A surface that mixes charged side chains with small aliphatic patches and exposed backbone asks a binder to cover nonpolar groups without stranding the polar ones beside them. The site on this phage repressor protein from Veillonella posed that problem for a nanobody, with arginines and acidic residues sharing helices with leucine, alanine and valine. All structures and outcomes here were computed, not measured, and real binding may differ.

Target sequence: MDVQALKAKILSCGYNIVEFSDRVGIDRSTFYRRLDKDGNNFTIEEALRIKAVLSLTDSEAYSIFLSK

Starting nanobody: QVQLVESGGGLVQTGGSLRLSCAASGRTSSIDDMGWFRQAPGKEREFVSSILWRNGFPFYANSVKGRFTISRDNAKNTVYLQMNSLKAEDTAVYYCAARLNPKGKTNSPGSYDYWGQGTQVTVSS

This is the structural model for those sequences.
Amino acid sequence: MDVQALKAKILSCGYNIVEFSDRVGIDRSTFYRRLDKDGNNFTIEEALRIKAVLSLTDSEAYSIFLSK
Amino acid sequence: QVQLVESGGGLVQTGGSLRLSCAASGRTSSIDDMGWFRQAPGKEREFVSSILWRNGFPFYANSVKGRFTISRDNAKNTVYLQMNSLKAEDTAVYYCAARLNPKGKTNSPGSYDYWGQGTQVTVSS
Repeated sequence: MDVQALKAKILSCGYNIVEFSDRVGIDRSTFYRRLDKDGNNFTIEEALRIKAVLSLTDSEAYSIFLSK
Repeated sequence: QVQLVESGGGLVQTGGSLRLSCAASGRTSSIDDMGWFRQAPGKEREFVSSILWRNGFPFYANSVKGRFTISRDNAKNTVYLQMNSLKAEDTAVYYCAARLNPKGKTNSPGSYDYWGQGTQVTVSS
């Protein structure tokens, strides 16, 4: 997963990481652990919530979550 | 100001269904999401479900996943909660809520700016 692209999109939508974890309903420490592991452990449900809150297109979501 | 009006509550037997409605009026253009909380006697208000206004994405409490479905009608500024397979523990006053601020926990009542008066749902065995 492209962690830097995700962080960049979060910032561009006006969130810091803590605010964003709150908004998508992922525990703060869990969210940081996901990012530290190159995002490999996000569940599908978590990714769908992230996609919805950031209004990612299908292409953007593919590039972030399913690349590499 | 936003005004929220709930309807659709009532008495139903275990296993039954109800559909709640919440109509929003006033300055609704800034709503980020709308949802439902519930409060049983002697308990704190708890999150049930919410829906992102701009794209219709739903959030659910674990206790209602698979049984409740939240939806919206863009033309009517109205949110619906379809409640199926109702259980006695679903008995509560159900409150519609709306938030303008996109920040803050979705499941926290403190994140919500406007509240309806509540509608009673009673599930009897």

Numbering ran sequentially along each chain, not by an antibody scheme. In the starting model, the binder's CDR1 faced target R23, CDR2 lay against the target stretch from L48 to S55, and CDR3 covered the region from G14 to R23. Binder framework residue K65 formed a salt bridge with target E45. Each variant was built on and compared with the template, meaning the best design up to that point.

The first variant carried F59L in CDR2, where the phenylalanine had rested against target R49. The result was a large predicted loss, and the complex could not be modelled reliably. A flat ring may suit the arginine side chain better than a branched leucine does.

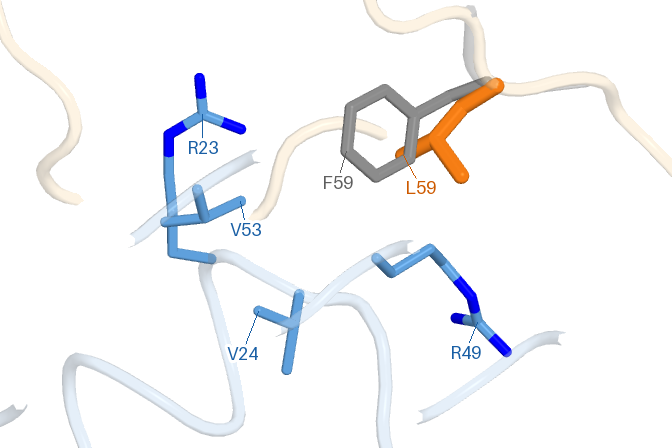
F59L is overlaid on the template's pose near target R23, V24, R49 and V53, with the old side chain gray, the new one orange and the target blue. In every panel, a dashed line is a polar contact in that particular model; the discussion ignores those that don't recur across predictions.

The next variant combined F57Y, R99L, G104V and K105M. Binder F57 had lain across target L48, R49 and A52, and R99 against the like-charged target R23. G104 had grazed target D22 and R23, and K105 had leaned on D22. This variant was expected to be a much weaker binder. It had no dependable placement on the target, and no single substitution could be blamed.

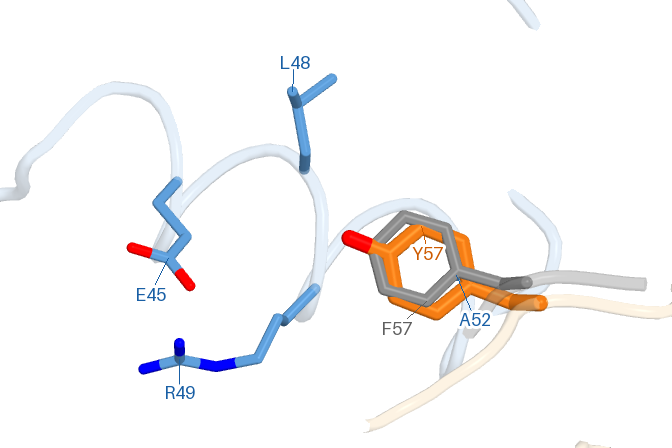
F57Y is shown with target E45, L48, R49 and A52.

N55L replaced a CDR2 asparagine that had hydrogen-bonded to the backbone of target A52. The substitution was predicted to be very damaging, leaving the binding mode uncertain. Leucine is similar in size but has no amide, so the missing hydrogen bond was a likely cause.

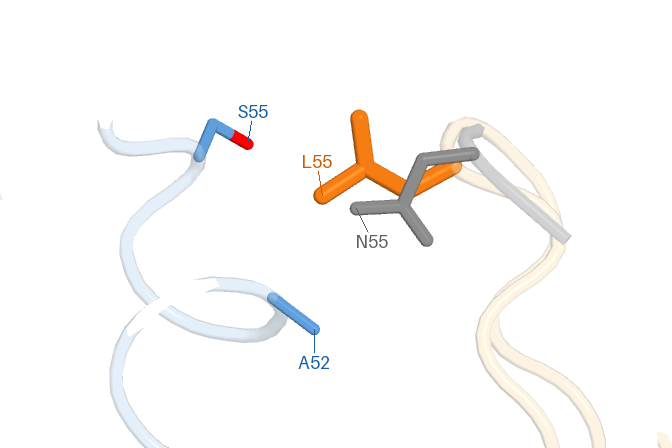
N55L is overlaid on the template's pose beside target A52 and S55.

D33E, L52N, F57W and G104F came together. Binder D33 had formed a salt bridge with target R23, L52 had covered target A52 and V53, F57 had sat on the patch around target L48, and G104 had made only glancing contact. The modelled interface deteriorated sharply, and no trustworthy contacts emerged. Added bulk or the loss of nonpolar packing could have contributed.

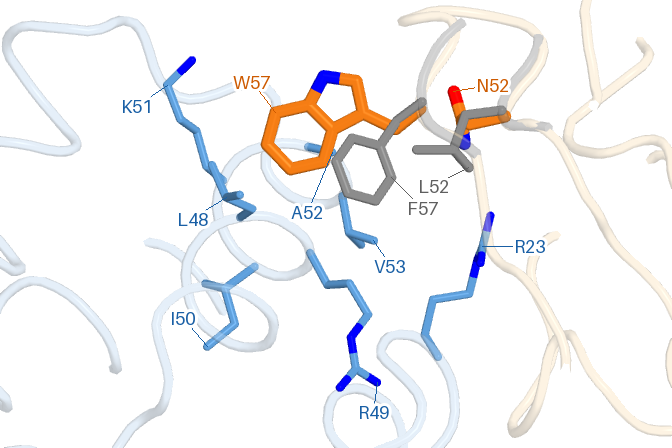
F57W and L52N are overlaid on the template's pose with target R23 and L48 through V53.

F57E put a carboxylate in place of the ring that had covered target L48, R49 and A52. A large predicted loss followed, with no settled pose. Although glutamate could in principle pair with R49, it was probably a poor cover for the neighbouring leucine and alanine.

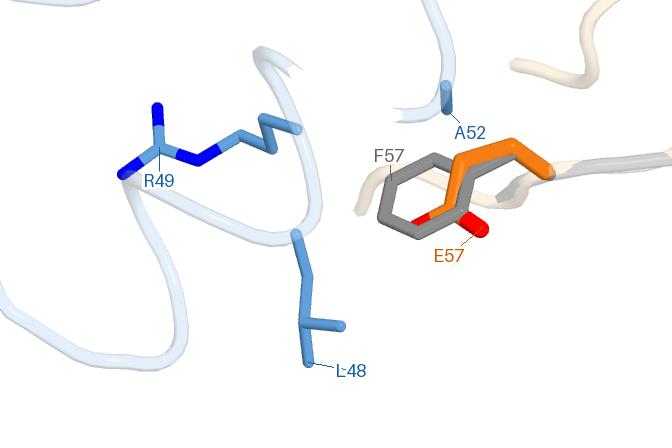
F57E is overlaid on the template's pose near target L48, R49 and A52.

Another variant joined D32E, L52M, R54Q and P102M. Binder D32 had paired with target R23, and L52 had touched target A52 and V53. R54 had hydrogen-bonded to target S55 and the backbone of A52 and V53, while the backbone of P102 had bonded to target Y15 and R23. Much weaker binding was expected. Without a reliable complex, the cause remained open.

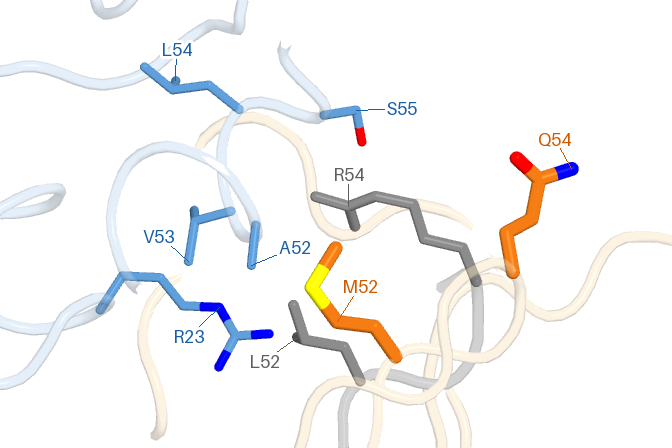
L52M and R54Q appear with target R23 and A52 through S55.

K103M changed a CDR3 lysine that had hydrogen-bonded to the backbone of target G14, lain along Y15 and E19, and formed a salt bridge with E19. It was predicted to be damaging, and the nanobody's position became uncertain. Methionine keeps a long flexible chain but lacks the charged tip, which suggested that the polar contacts mattered.

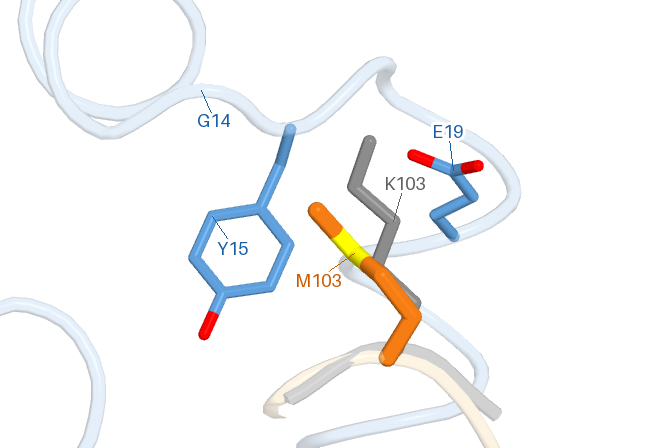
K103M is shown with target G14, Y15 and E19.

L52I, R54K, F57Y and T106H were tried as a set. The old CDR2 residues had lined the target from L48 to S55, and binder T106 had hydrogen-bonded to both the backbone and side chain of target R23. The modelled interface deteriorated. Y57 kept the phenylalanine's contacts, I52 touched target R23 and V53, and K54 retained only the bond to S55. H106 merely brushed the target, and binder P102 lost its bond to target Y15. The thinner hydrogen bonding may have explained the loss.

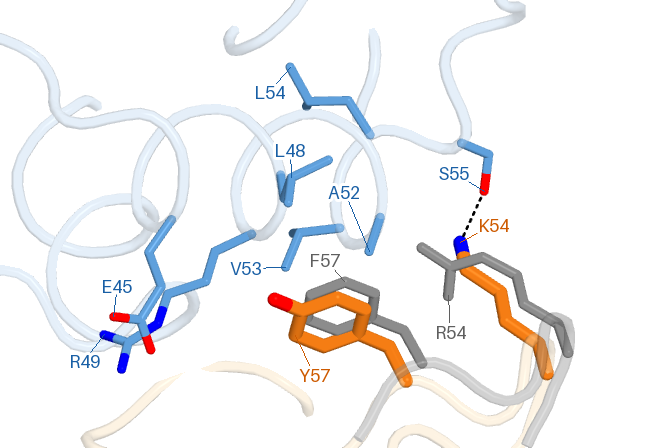
F57Y and R54K appear with target residues including L48, R49, A52 and S55.

G104Y placed an aromatic side chain in CDR3, where glycine had scarcely reached target D22 and R23. The variant was expected to be a far weaker binder and had no dependable pose. Such light contacts did not explain the result; the loop may have needed glycine's small size or backbone freedom.

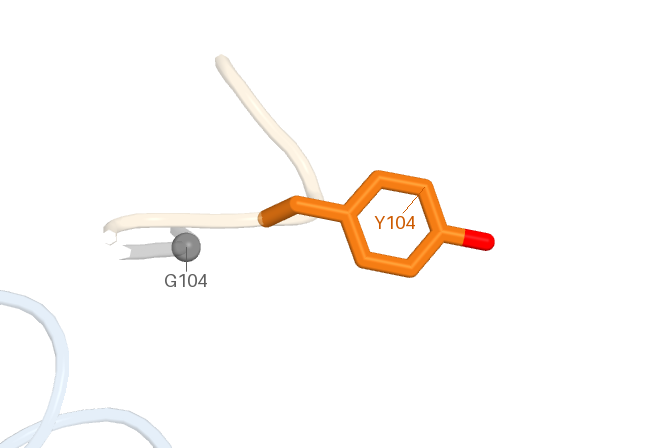
G104Y is overlaid on the template's pose, with no target residue near enough to draw.

D32Q, L52M, R54H and F57I altered an aspartate paired with target R23, along with CDR2 residues that had contacted target L48, R49, A52, V53 and S55. Together they were predicted to be highly damaging. No convincing complex was obtained, so the loss of the charge or of the ring remained only possible reasons.

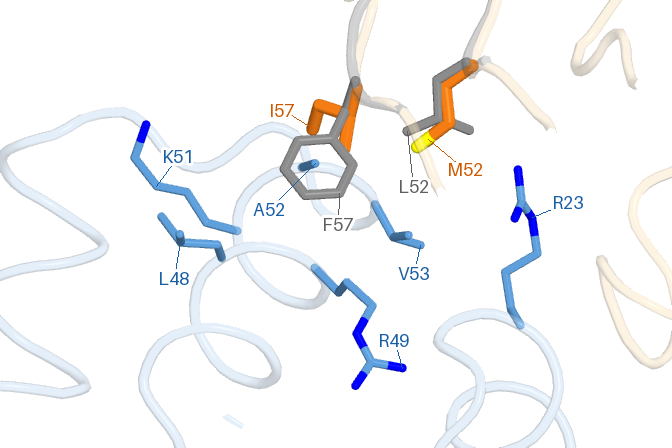
F57I and L52M are overlaid on the template's pose near target R23, L48, R49, A52 and V53.

T106L removed the hydroxyl of the CDR3 threonine that had hydrogen-bonded to target R23. This was a predicted gain, and the variant became the template. L106 settled against target G25, and its backbone formed a hydrogen bond with the backbone of target D22. Nonpolar cover over the glycine, together with the main-chain pairing, apparently outweighed the bonds given up.

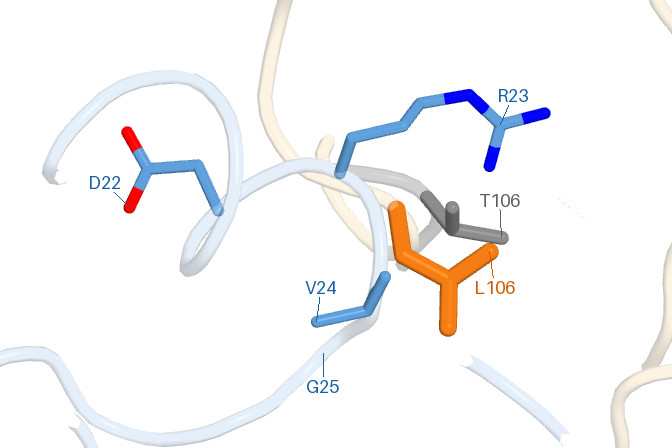
T106L is shown with target D22, R23, V24 and G25.

On that template, D32S, D33S, N55R and P102S changed both aspartates paired with target R23, the asparagine bonded to target A52, and the proline whose backbone met target Y15 and R23. The predicted loss was large, and the nanobody could not be placed with confidence. Depriving R23 of both acidic partners was one plausible cause among several.

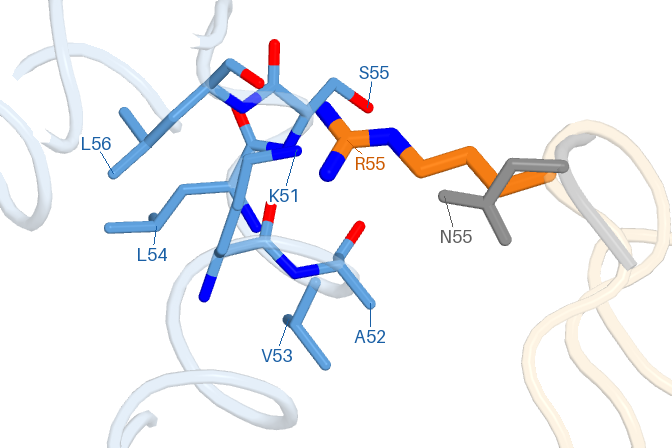
N55R is overlaid on the template's pose beside target K51 through L56.

D33E, F57Y, L100V and N107G followed. Binder D33 had paired with target R23 and F57 had covered target L48, R49 and A52, whereas L100 and N107 had made no lasting contact. The variant was expected to be a stronger binder, and all four substitutions passed into the template. E33 kept the salt bridge, Y57 kept the packing, and V100 and G107 still had no steady partner. The contacts therefore did not explain the gain.

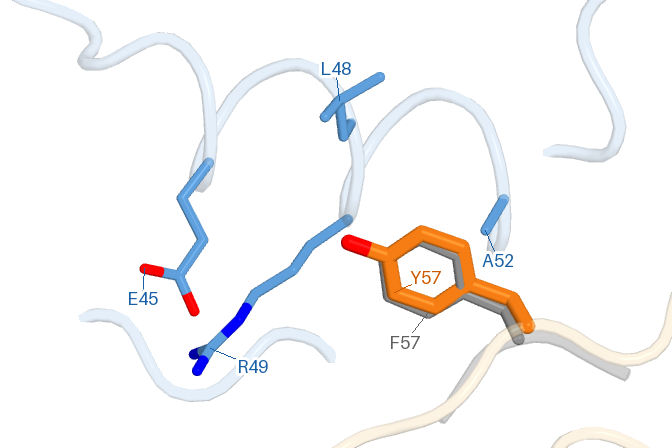
F57Y appears beside target E45, L48, R49 and A52.

The next set was D32S, E33D, R54N and R99K. Both binder acids had paired with target R23, R99 had sat near that same positive charge, and R54 had bonded to target S55 and the backbone of V53. The modelled interface improved, and this became the template. S32 only grazed R23, D33 held the salt bridge, N54 kept the bond to S55, and K99 stayed near R23. One acidic partner seemed sufficient, though the source of the gain was not isolated.

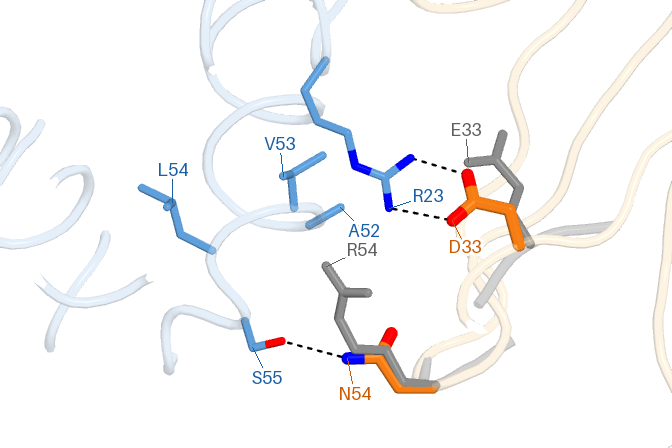
R54N and E33D are shown with target R23 and A52 through S55.

Y57D exchanged the tyrosine lying on target L48, R49 and A52 for a short acid. It was predicted to be severely damaging, with no reliable binding mode. As with glutamate earlier, the likely problem was a charge where the target offered a largely nonpolar surface.

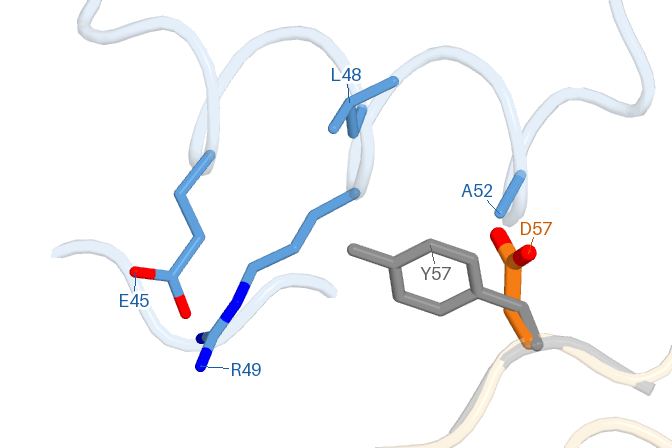
Y57D is overlaid on the template's pose near target E45, L48, R49 and A52.

K99L, G104V, L106H and G107N all fell in CDR3. K99 had been near target R23, G104 had skimmed target D22 and R23, L106 had engaged target D22 and G25, and G107 had lacked a steady partner. A large predicted loss resulted. H106 bonded to the backbone of R23 in place of the leucine's contacts, L99 and V104 hardly reached R23, and N107 made no lasting contact. Elsewhere, binder S32 gained a bond to R23 and K65 was no longer close to target R49, but K103 lost its salt bridge with target E19. The loop may have shifted unfavorably.

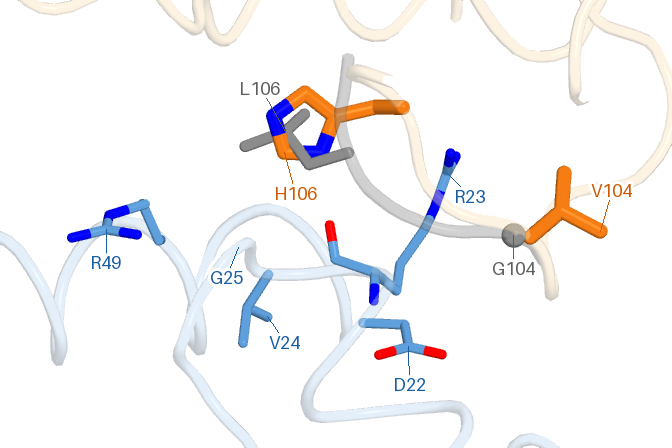
L106H and G104V appear with target D22 through G25 and R49.

S32Y, M34I, P58A and G104V involved positions with little direct contact. Binder S32 and G104 had brushed target R23, the glycine also D22, while M34 and P58 had touched nothing consistently. The variant was expected to bind far more weakly and had no settled pose. Contacts offered no explanation, although the result matched the earlier replacements of G104.

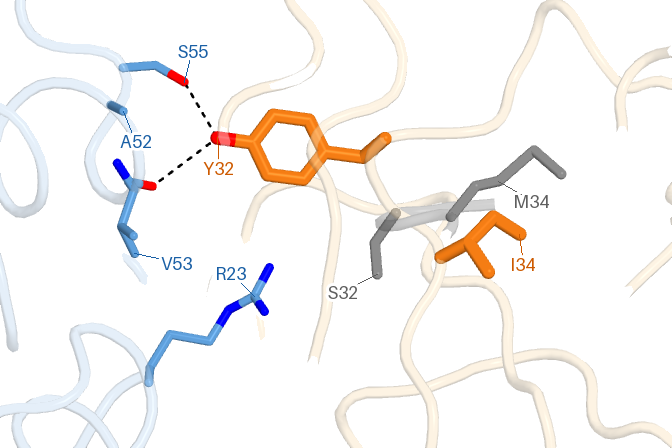
S32Y and M34I are shown with target R23, A52, V53 and S55.

S32N, L52I, L106Y and G107N were combined. Binder L52 had covered target A52 and V53 and L106 had met target D22 and G25, while S32 and G107 had made little or no contact. The modelled interface deteriorated greatly. I52 kept its packing, and neither new asparagine engaged the target steadily. Y106 lay on target V24 and G25 without the backbone bond to D22, and binder N54 lost its bond to target S55. Those missing bonds may have contributed.

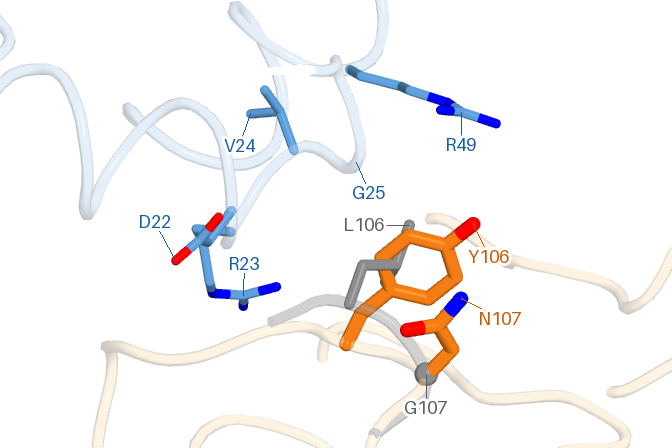
L106Y and G107N appear with target D22 through G25 and R49.

L52E, F59Y, P102Q and L106R made nonpolar binder positions more polar. On the target, L52 had contacted A52 and V53, F59 had met R49, P102 had bonded to Y15 and R23, and L106 had engaged D22 and G25. The set was predicted to be very damaging, and no dependable complex emerged. Charges at packing positions were a possible cause, but were not tested separately.

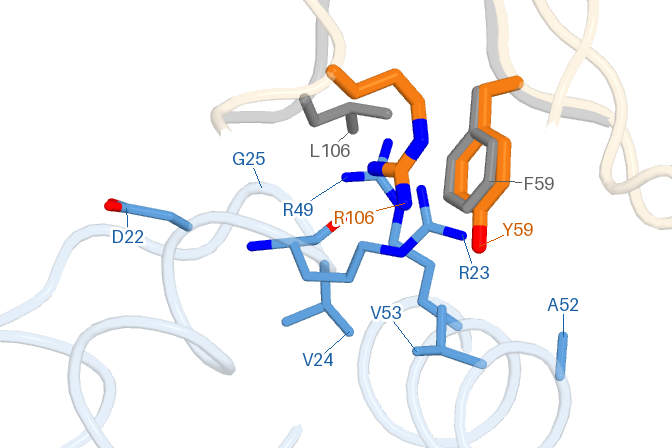
L106R and F59Y are overlaid on the template's pose with target D22 through G25, R49, A52 and V53.

The best design overall was the last template, which differed from the start by D32S, R54N, F57Y, R99K, L100V, T106L and N107G, with position 33 back at aspartate. Its interface was modelled with confidence, and it was expected to be a much stronger binder than the starting nanobody.

Final nanobody: QVQLVESGGGLVQTGGSLRLSCAASGRTSSISDMGWFRQAPGKEREFVSSILWNNGYPFYANSVKGRFTISRDNAKNTVYLQMNSLKAEDTAVYYCAAKVNPKGKLGSPGSYDYWGQGTQVTVSS

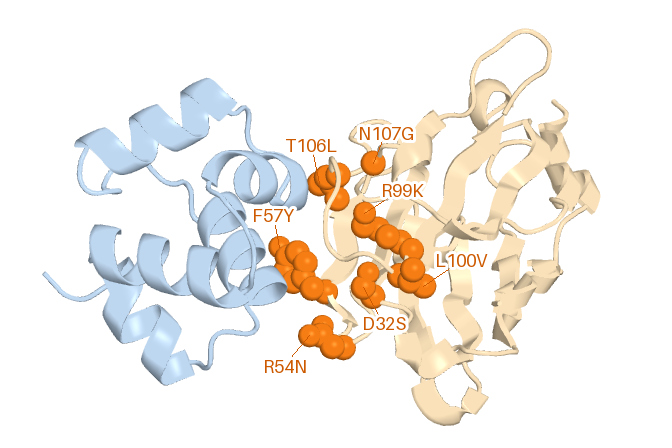
The whole final complex is shown with the target pale blue, the binder pale orange and the side chains that differ from the start as orange spheres.

Against this target, the predictions favored a binder with phenylalanine or tyrosine at 57 over target L48, R49 and A52, phenylalanine at 59 against R49, and asparagine at 55 bonded to the A52 backbone. In CDR3 they favored lysine at 103 for target E19 and G14, glycine at 104, and leucine at 106 against target G25 with a backbone bond to D22. Every improved design also kept an acid at 33 for target R23, a hydrogen-bonding residue at 54 for target S55, and binder L52 and P102, although these positions were only varied in combinations. The predictions argued against an acid at 57, leucine at 55 or 59, removal of the charge at 103, and added bulk at 104.